Interviewer: The target is 5-hydroxyisourate hydrolase from an unclassified Pseudoalteromonas, and its sequence is: MSKSPITTHILDTSTGKPAANVAVKLFKLTNNEWVQLTQGKTDSDGRITDWLNTEVEFATYKLVFDLDSYYQNQPTPAFYPEAQITFRLQDTKHHHIPLLLSPFGYSTYRGS
The starting binder is an antibody Fv, numbered sequentially along each chain: VH: EVQLVQSGAEVKKPGESLKISCKGSGYDFKYHAMHWVRQAPGQRLEWMGSILHYMDLTAYNQKFKDRFVFSLDTSVSTAYLQISSLKAEDTAVYYCARILNDAMDYWGQGTTVTVSS VL: DIQMTQSPSSVSASVGDRVTITCSASQGIGILLNWYQQKPGKAPKLLIYHASTLQSGVPSRFSGSGSGTDFTLTISSLQPEDFATYYCQYHFYMIATFGGGTKLEIK

The predicted pose of the binder on its target:
Amino acid sequence: MSKSPITTHILDTSTGKPAANVAVKLFKLTNNEWVQLTQGKTDSDGRITDWLNTEVEFATYKLVFDLDSYYQNQPTPAFYPEAQITFRLQDTKHHHIPLLLSPFGYSTYRGS
Amino acid sequence: EVQLVQSGAEVKKPGESLKISCKGSGYDFKYHAMHWVRQAPGQRLEWMGSILHYMDLTAYNQKFKDRFVFSLDTSVSTAYLQISSLKAEDTAVYYCARILNDAMDYWGQGTTVTVSS
Amino acid sequence: DIQMTQSPSSVSASVGDRVTITCSASQGIGILLNWYQQKPGKAPKLLIYHASTLQSGVPSRFSGSGSGTDFTLTISSLQPEDFATYYCQYHFYMIATFGGGTKLEIK
Repeated sequence: MSKSPITTHILDTSTGKPAANVAVKLFKLTNNEWVQLTQGKTDSDGRITDWLNTEVEFATYKLVFDLDSYYQNQPTPAFYPEAQITFRLQDTKHHHIPLLLSPFGYSTYRGS
Repeated sequence: EVQLVQSGAEVKKPGESLKISCKGSGYDFKYHAMHWVRQAPGQRLEWMGSILHYMDLTAYNQKFKDRFVFSLDTSVSTAYLQISSLKAEDTAVYYCARILNDAMDYWGQGTTVTVSS
Repeated sequence: DIQMTQSPSSVSASVGDRVTITCSASQGIGILLNWYQQKPGKAPKLLIYHASTLQSGVPSRFSGSGSGTDFTLTISSLQPEDFATYYCQYHFYMIATFGGGTKLEIK
């Protein structure tokens, strides 16, 4: 299957495993409001790769990761019920947005 | 039973190069960051950097950005540290360590490197 | 850049003594602080992670406390095998910084 223009993957650094079945929503900032474009769940390798089949515009977008349901199945309770990553699309290239996850924090970086 | 097994001791001259291996077993190698830590004779532990296959990330302590290169071969579950243009001050024990629970829970046995003219 | 400062740099103690080693961070690090034990010629061994969580297989006489900038490792009753060098470490994902170490010697 071809990749969507915006993709994500999640590694749980406390378990050393990809974070599967994490619900994620993708929003676009339109007229100062967040409009949901799509949603999905990470697969067994912690990835979402094929949830958006439309062209993307140069705009501000946001990913919202539902961490509560993920951590309910983990031995360590989590402080953060969700993670949000806001980013800009400034070209038409594929944009991969990673999430490094632990119970005590999360981080991201610009993927290629 | 997680294990990290490093390559044997090295004696080198200044200007030469070397490559230390660290083979992991007993866990899923590609999902755990591998860190490199140096300890010169009689000195403290010094963090050199880390590499993580799954996220395609490499981080270096600024001190080690020039002559030190981390790499991985996930087909044989092995991390490598390459040091070029060796100097006398590179004489140290070099450790690999994996990450779990935000900590270095397993360490290699160390590779002693001696650089002398 | 976060700096980790340990004290004391060395301590002499007897079997059965209670020993406290401290570690200070140059800025707040929450509970992202680990403790390691290293014996001469050996690799370090993880004792405590997340400031106070005891690693599996580590004796209960070891304990850790603290958050923010000030952290403590305590050994409640020293055993002969506890004479070693102890390191604190800040770790966050891909980055780590070690303290200078505390050498615990037999009196």
Every structure and every binding effect discussed here is computed, not measured at the bench.

Interviewer: The first trial joins two heavy-chain swaps in CDR-H2, L52A/L57A. What happens?

Designer: The pair is predicted to impair binding severely, so the starting design remains the running best. Heavy-chain Leu52 packs against the target's Leu11, and heavy-chain Leu57 packs against the target's Tyr109. With both cut to alanine, the model finds no trustworthy placement for either residue. A likely reason is lost greasy surface, since alanine offers much less of it than leucine. The two swaps come together, so their shares can't be separated.

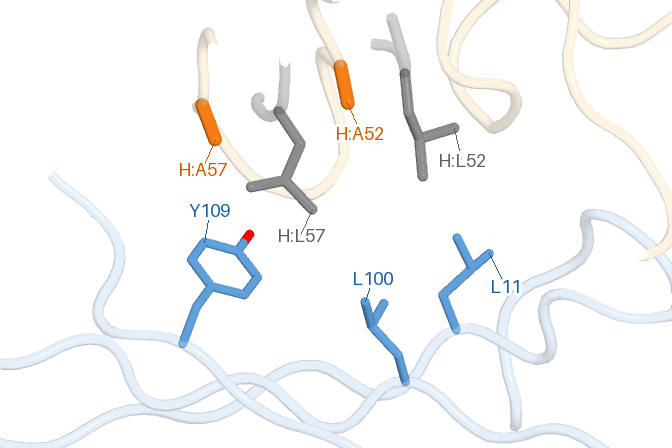
Heavy-chain L52A/L57A, old side chains gray and new ones orange, near target residues Leu11, Leu100 and Tyr109 in blue. In every panel, a dashed line is a polar contact in that particular model; the text counts only contacts that most of the models share.

Interviewer: Next, heavy-chain H32Q in CDR-H1 is paired with light-chain Y93H in CDR-L3. How does that do?

Designer: It is favored by the calculation, and both swaps carry forward into the running best. Heavy-chain residue 32 only grazes the target's Gly16, before and after. Light-chain Tyr93 starts out touching seven target residues, from Thr13 to Ser107, and its side chain hydrogen-bonds to the backbone of Leu100, Ser102, Gly105 and Tyr106. His93 keeps Thr13, Leu100, Tyr106 and Ser107, with hydrogen bonds to Ser102 and Ser107. Perhaps the smaller, still polar ring suits this mixed patch better, though the contact count alone wouldn't suggest it, and Gln32 may contribute.

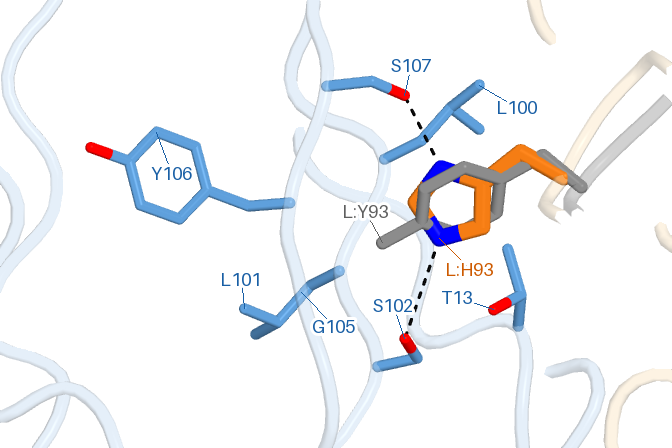
Light-chain Y93H near target residues Thr13, Leu100, Leu101, Ser102, Gly105, Tyr106 and Ser107.

Interviewer: Now three swaps at once: heavy-chain L57I in CDR-H2, heavy-chain L100M in CDR-H3 and light-chain F92Y in CDR-L3.

Designer: Together they are predicted to diminish binding, and the running best stays put. Ile57 still packs on the target's Tyr109. Met100 packs on Thr15, where Leu100 lightly touches the stretch from Thr13 to Gly16. Light-chain Tyr92 keeps Gly105 and swaps its packing on Tyr106 for a hydrogen bond to that residue's backbone. Nothing obvious is lost, so the contacts don't explain the drop, and no single swap can be blamed.

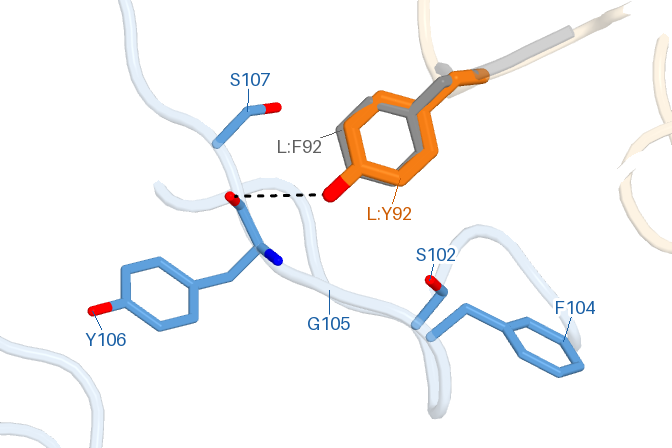
Light-chain F92Y, one of three swaps in this trial, near target residues Ser102, Phe104, Gly105, Tyr106 and Ser107.

Interviewer: Heavy-chain I99G sits in CDR-H3, at a position with no steady contact to the target. Does it matter?

Designer: It is predicted to improve binding, and Gly99 joins the running best. The residue touches nothing on the target before or after, so any effect must be indirect. Nearby, heavy-chain Asn101 gains a backbone-to-backbone hydrogen bond with the target's Thr13 and packs on Ser14, while light-chain His93 now reaches Leu101. Glycine is small and flexible, which may let the loop settle closer.

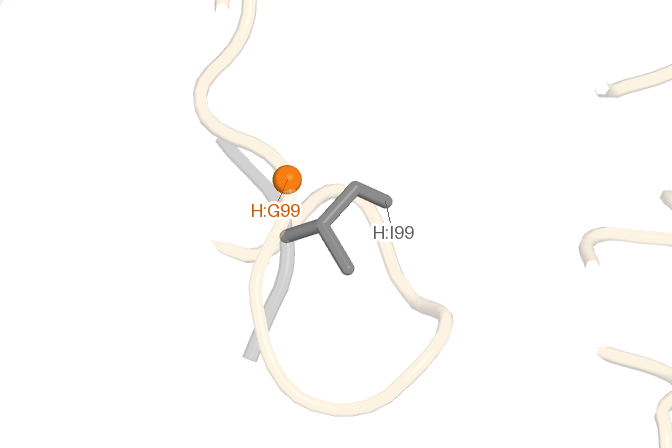
Heavy-chain I99G, with no target residue close enough to be drawn.

Interviewer: The next trial combines heavy-chain Q32W in CDR-H1, heavy-chain Y54Q in CDR-H2 and light-chain H93Y in CDR-L3.

Designer: The trio is strongly disfavored by the calculation, so it is dropped. In the running best, heavy-chain Tyr54 packs on the target's His9, Leu11, Pro18 and Asp45. Its backbone bonds to His9, and its side chain bonds to the backbone of Ile10, Asp45 and Gly46. Light-chain His93 holds its own patch, while Gln32 merely brushes Gly16. After the swaps, none of the three positions has a dependable modelled placement. Bulky tryptophan may crowd its surroundings, but this trial can't single it out.

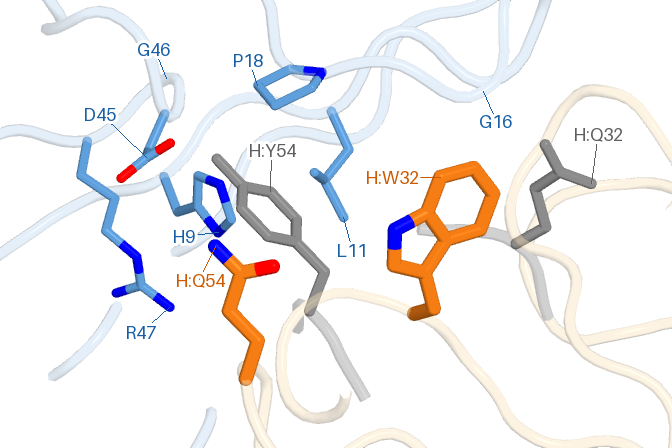
Heavy-chain Q32W/Y54Q near target residues His9, Leu11, Gly16, Pro18, Asp45, Gly46 and Arg47.

Interviewer: Heavy-chain Y31N is a lone swap in CDR-H1. What does it do?

Designer: Predicted binding hardly moves, and the running best is kept. Tyr31 packs on the target's Leu11 and Pro18 and hydrogen-bonds to Asp45. Asn31 loses that bond and only skims Leu11, Gly16 and Pro18. Heavy-chain Tyr54 picks up packing on Ile10, which may partly make up for the smaller side chain.

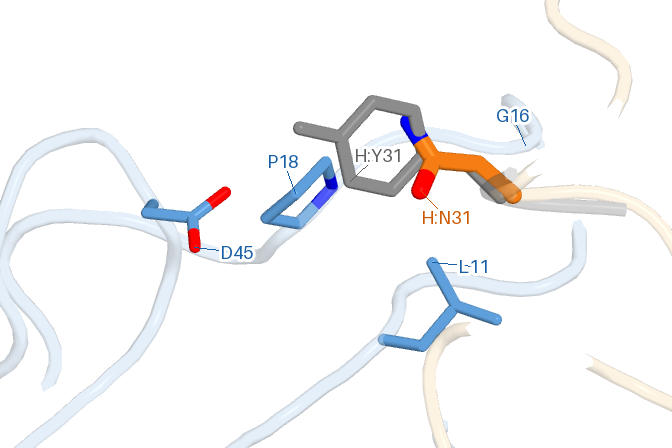
Heavy-chain Y31N near target residues Leu11, Gly16, Pro18 and Asp45.

Interviewer: What about heavy-chain Y31L in CDR-H1 together with light-chain H93V in CDR-L3?

Designer: That pair is predicted to impair binding, and neither swap is kept. Leu31 still packs on the target's Leu11 and Pro18 but gives up the bond to Asp45. Val93 keeps only Leu100, losing the packing on Thr13, Leu101 and Tyr106 and the hydrogen bonds to Ser102 and Ser107. Valine can't form side-chain hydrogen bonds, which plausibly hurts beside those serines. A new bond from heavy-chain Asp102 to Ser102 doesn't rescue the prediction.

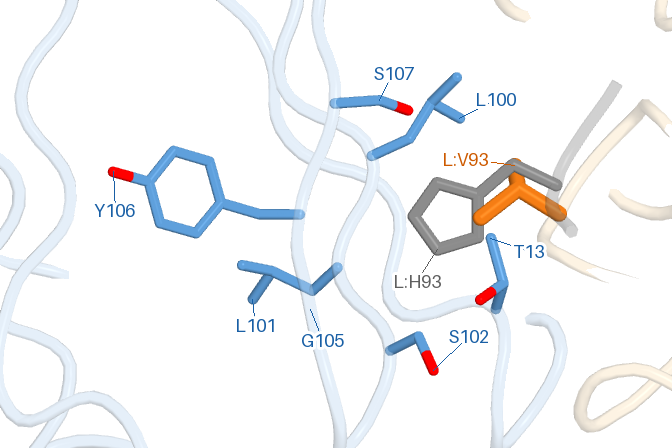
Light-chain H93V, paired with heavy-chain Y31L, near target residues Thr13, Leu100, Leu101, Ser102, Gly105, Tyr106 and Ser107.

Interviewer: Heavy-chain Y31L returns, this time with heavy-chain Y54E in CDR-H2.

Designer: The calculation sees little difference, so the running best is unchanged. Leu31 packs on the target's Pro18 alone. Glu54 keeps its contacts with His9, including the backbone bond and a side-chain one, but loses Leu11, Pro18 and the bonds to Ile10, Asp45 and Gly46. A negative charge near Asp45 looks unhelpful on paper, yet no clear penalty appears. Heavy-chain Leu57 gains packing on Leu100, which may offset some of the loss.

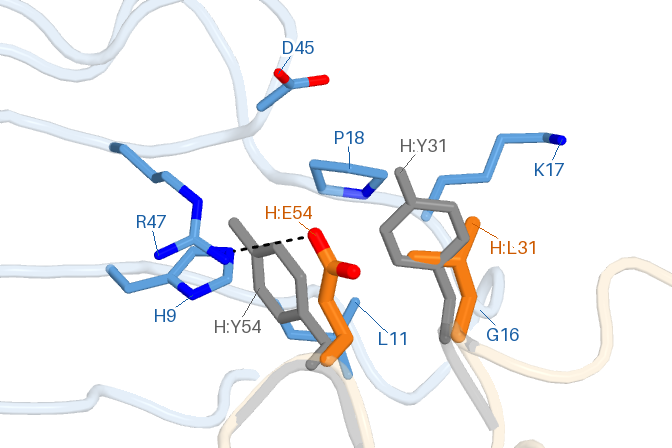
Heavy-chain Y31L/Y54E near target residues His9, Leu11, Gly16, Lys17, Pro18, Asp45 and Arg47.

Interviewer: Heavy-chain D56T, also in CDR-H2, is tried alone. What follows?

Designer: It is predicted to leave binding about where it was, and Asp56 stays. Asp56 hydrogen-bonds to the target's Ser112, while Thr56 makes no steady contact. That suggests this one bond counts for little in the prediction.

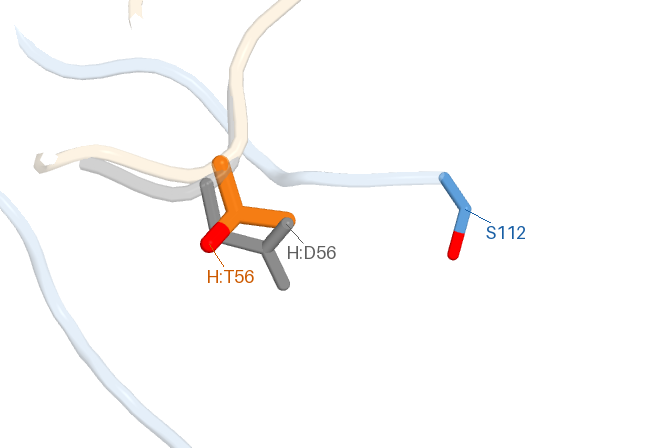
Heavy-chain D56T near target residue Ser112.

Interviewer: Back to CDR-H1, with heavy-chain Y31F on its own.

Designer: Again there is no clear predicted change, and Tyr31 remains. Phe31 keeps the ring and the packing on the target's Leu11 and Pro18. It lacks the hydroxyl, and the bond to Asp45 goes. Heavy-chain Tyr54 also stops packing on Asp45. That polar contact therefore seems to add little here.

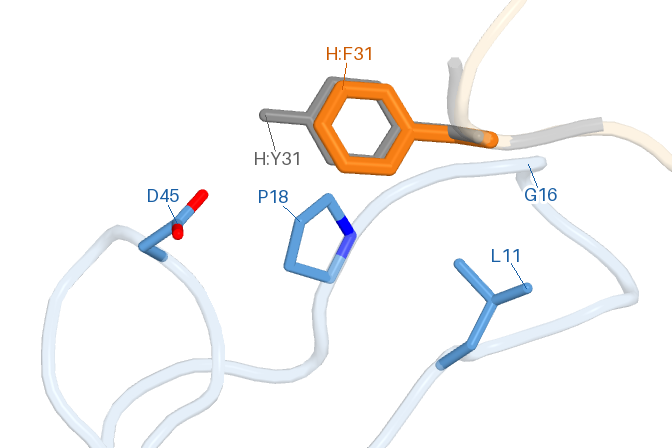
Heavy-chain Y31F near target residues Leu11, Gly16, Pro18 and Asp45.

Interviewer: Heavy-chain Y31L is now combined with light-chain L32V in CDR-L1.

Designer: Predicted binding is essentially level, so the running best holds. Leu31 packs only on the target's Pro18. Light-chain Leu32 packs on Phe104, and the shorter Val32 loses steady contact with it. Neither loss registers clearly, which suggests that both contacts are minor in this setting.

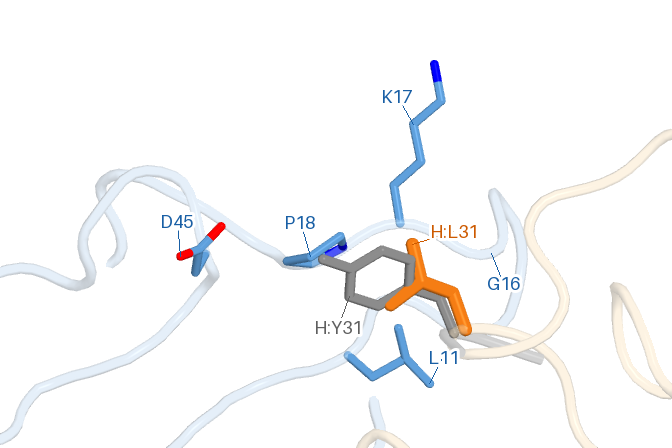
Heavy-chain Y31L, paired with light-chain L32V, near target residues Leu11, Gly16, Lys17, Pro18 and Asp45.

Interviewer: Two neighbors in light-chain CDR-L3 change together, H93Y/M94Y.

Designer: The pair is predicted to diminish binding, and it is set aside. Tyr93 packs on the target's Thr13, Leu100, Leu101, Ser102 and Ser107, and its side chain bonds to the backbone of Leu100, Gly105 and Tyr106. Tyr94 trades Met94's packing on Tyr109 for Leu100. Elsewhere, heavy-chain Met55 gains contact with Tyr109 but leaves Ile10, and light-chain Phe92 leaves Gly105. Two larger rings side by side may crowd the loop, but the contacts don't settle it.

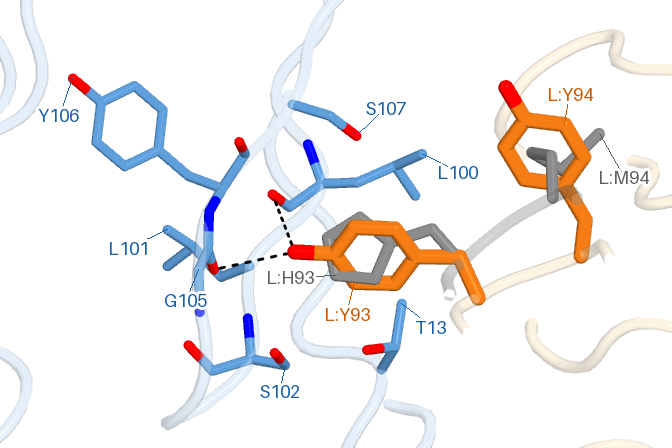
Light-chain H93Y/M94Y near target residues Thr13, Leu100, Leu101, Ser102, Gly105, Tyr106 and Ser107.

Interviewer: The next trial makes two heavy-chain swaps in CDR-H2, Y54G/L57F. One removes a whole side chain, and the other adds a ring.

Designer: This combination is predicted to boost binding, and both swaps enter the running best. Gly54 gives up nearly all of Tyr54's contacts, only grazing the target's His9 and Arg47. Phe57 packs on Tyr109, as Leu57 does, and two aromatic rings may suit each other there. Heavy-chain Tyr31 gains packing on His9, and the backbone of Met55 bonds to Tyr109. There are costs too, as Met55 leaves Ile10 and Pro98, and light-chain Met94 leaves Tyr109. The gain belongs to the pair, not to either swap alone.

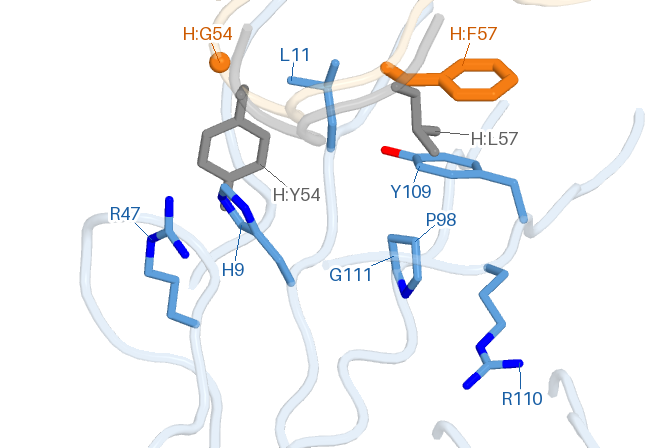
Heavy-chain Y54G/L57F near target residues His9, Leu11, Arg47, Pro98, Tyr109, Arg110 and Gly111.

Interviewer: Light-chain T53N, in CDR-L2, lies away from the target. Does it shift anything?

Designer: No clear change is predicted, and the running best stands. Neither Thr53 nor Asn53 holds a steady contact. Heavy-chain Tyr31 gains packing on the target's Asp45, while light-chain Phe92 loses Tyr106. Trading one polar residue for another away from the interface would plausibly matter little.

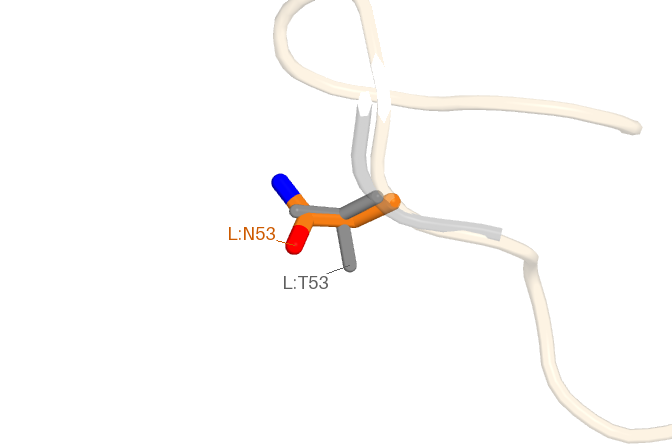
Light-chain T53N, with no target residue close enough to be drawn.

Interviewer: T53N then reappears alongside light-chain L32Y in CDR-L1 and heavy-chain H53Y in CDR-H2.

Designer: The three together are predicted to improve binding, and all are carried forward. Light-chain Tyr32 still packs on the target's Phe104, and its side chain now hydrogen-bonds to that residue's backbone. A ring that also carries a hydroxyl plausibly fits this spot. Heavy-chain Tyr53 touches nothing steadily, and neither does Asn53. Heavy-chain Asp102 gains a bond to Ser102, though light-chain His50 leaves Phe104. Since T53N alone does nearly nothing, the gain more likely involves L32Y, H53Y or both.

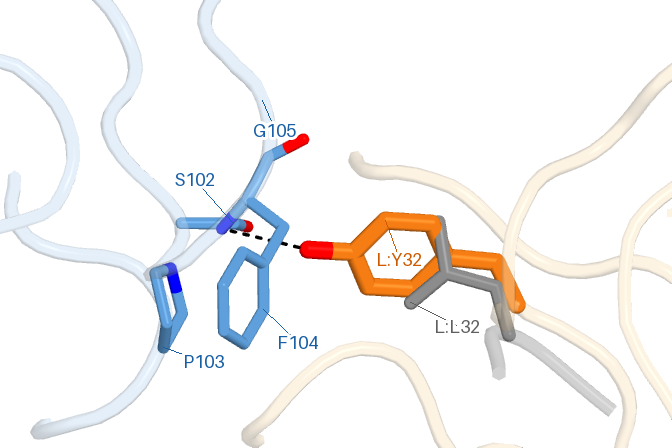
Light-chain L32Y, one of three swaps in this trial, near target residues Ser102, Pro103, Phe104 and Gly105.

Interviewer: Which design stands as the overall best?

Designer: The one from that trial, predicted to bind far better than the starting design. It carries heavy-chain H32Q/H53Y/Y54G/L57F/I99G and light-chain L32Y/T53N/Y93H, and its sequence is: VH: EVQLVQSGAEVKKPGESLKISCKGSGYDFKYQAMHWVRQAPGQRLEWMGSILYGMDFTAYNQKFKDRFVFSLDTSVSTAYLQISSLKAEDTAVYYCARGLNDAMDYWGQGTTVTVSS VL: DIQMTQSPSSVSASVGDRVTITCSASQGIGIYLNWYQQKPGKAPKLLIYHASNLQSGVPSRFSGSGSGTDFTLTISSLQPEDFATYYCQYHFHMIATFGGGTKLEIK

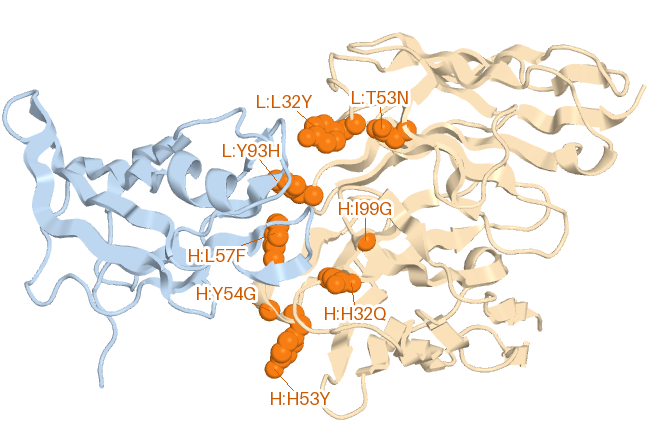
The whole final complex, with the target pale blue, the binder pale orange and the side chains that differ from the start as orange spheres.

Interviewer: So what does this target want from a binder?

Designer: The predictions favor greasy side chains in heavy-chain CDR-H2. Leu52 covers the target's Leu11, Met55 reaches His9, Leu11 and Leu100, and residue 57 meets Tyr109. At 57, phenylalanine appears in a favored pair, while alanine and isoleucine appear only in disfavored combinations.

At light-chain 93, they favor histidine, which packs and hydrogen-bonds around Ser102 and Ser107. Valine and tyrosine both fare worse there, though always with companion swaps. At light-chain 32, tyrosine looks promising against Phe104, with its credit still shared.

Heavy-chain 31 is forgiving: asparagine and phenylalanine alone change little. Heavy-chain 54 tolerates glycine or glutamate in some pairings, so its many contacts are a poor guide to its predicted value. In CDR-H3, a small glycine at 99 is favored on its own, perhaps by helping Asn101 reach Thr13.

What to avoid, by these predictions, is stripping the greasy CDR-H2 contacts, putting a purely greasy side chain at light-chain 93, or judging a swap by its number of contacts alone.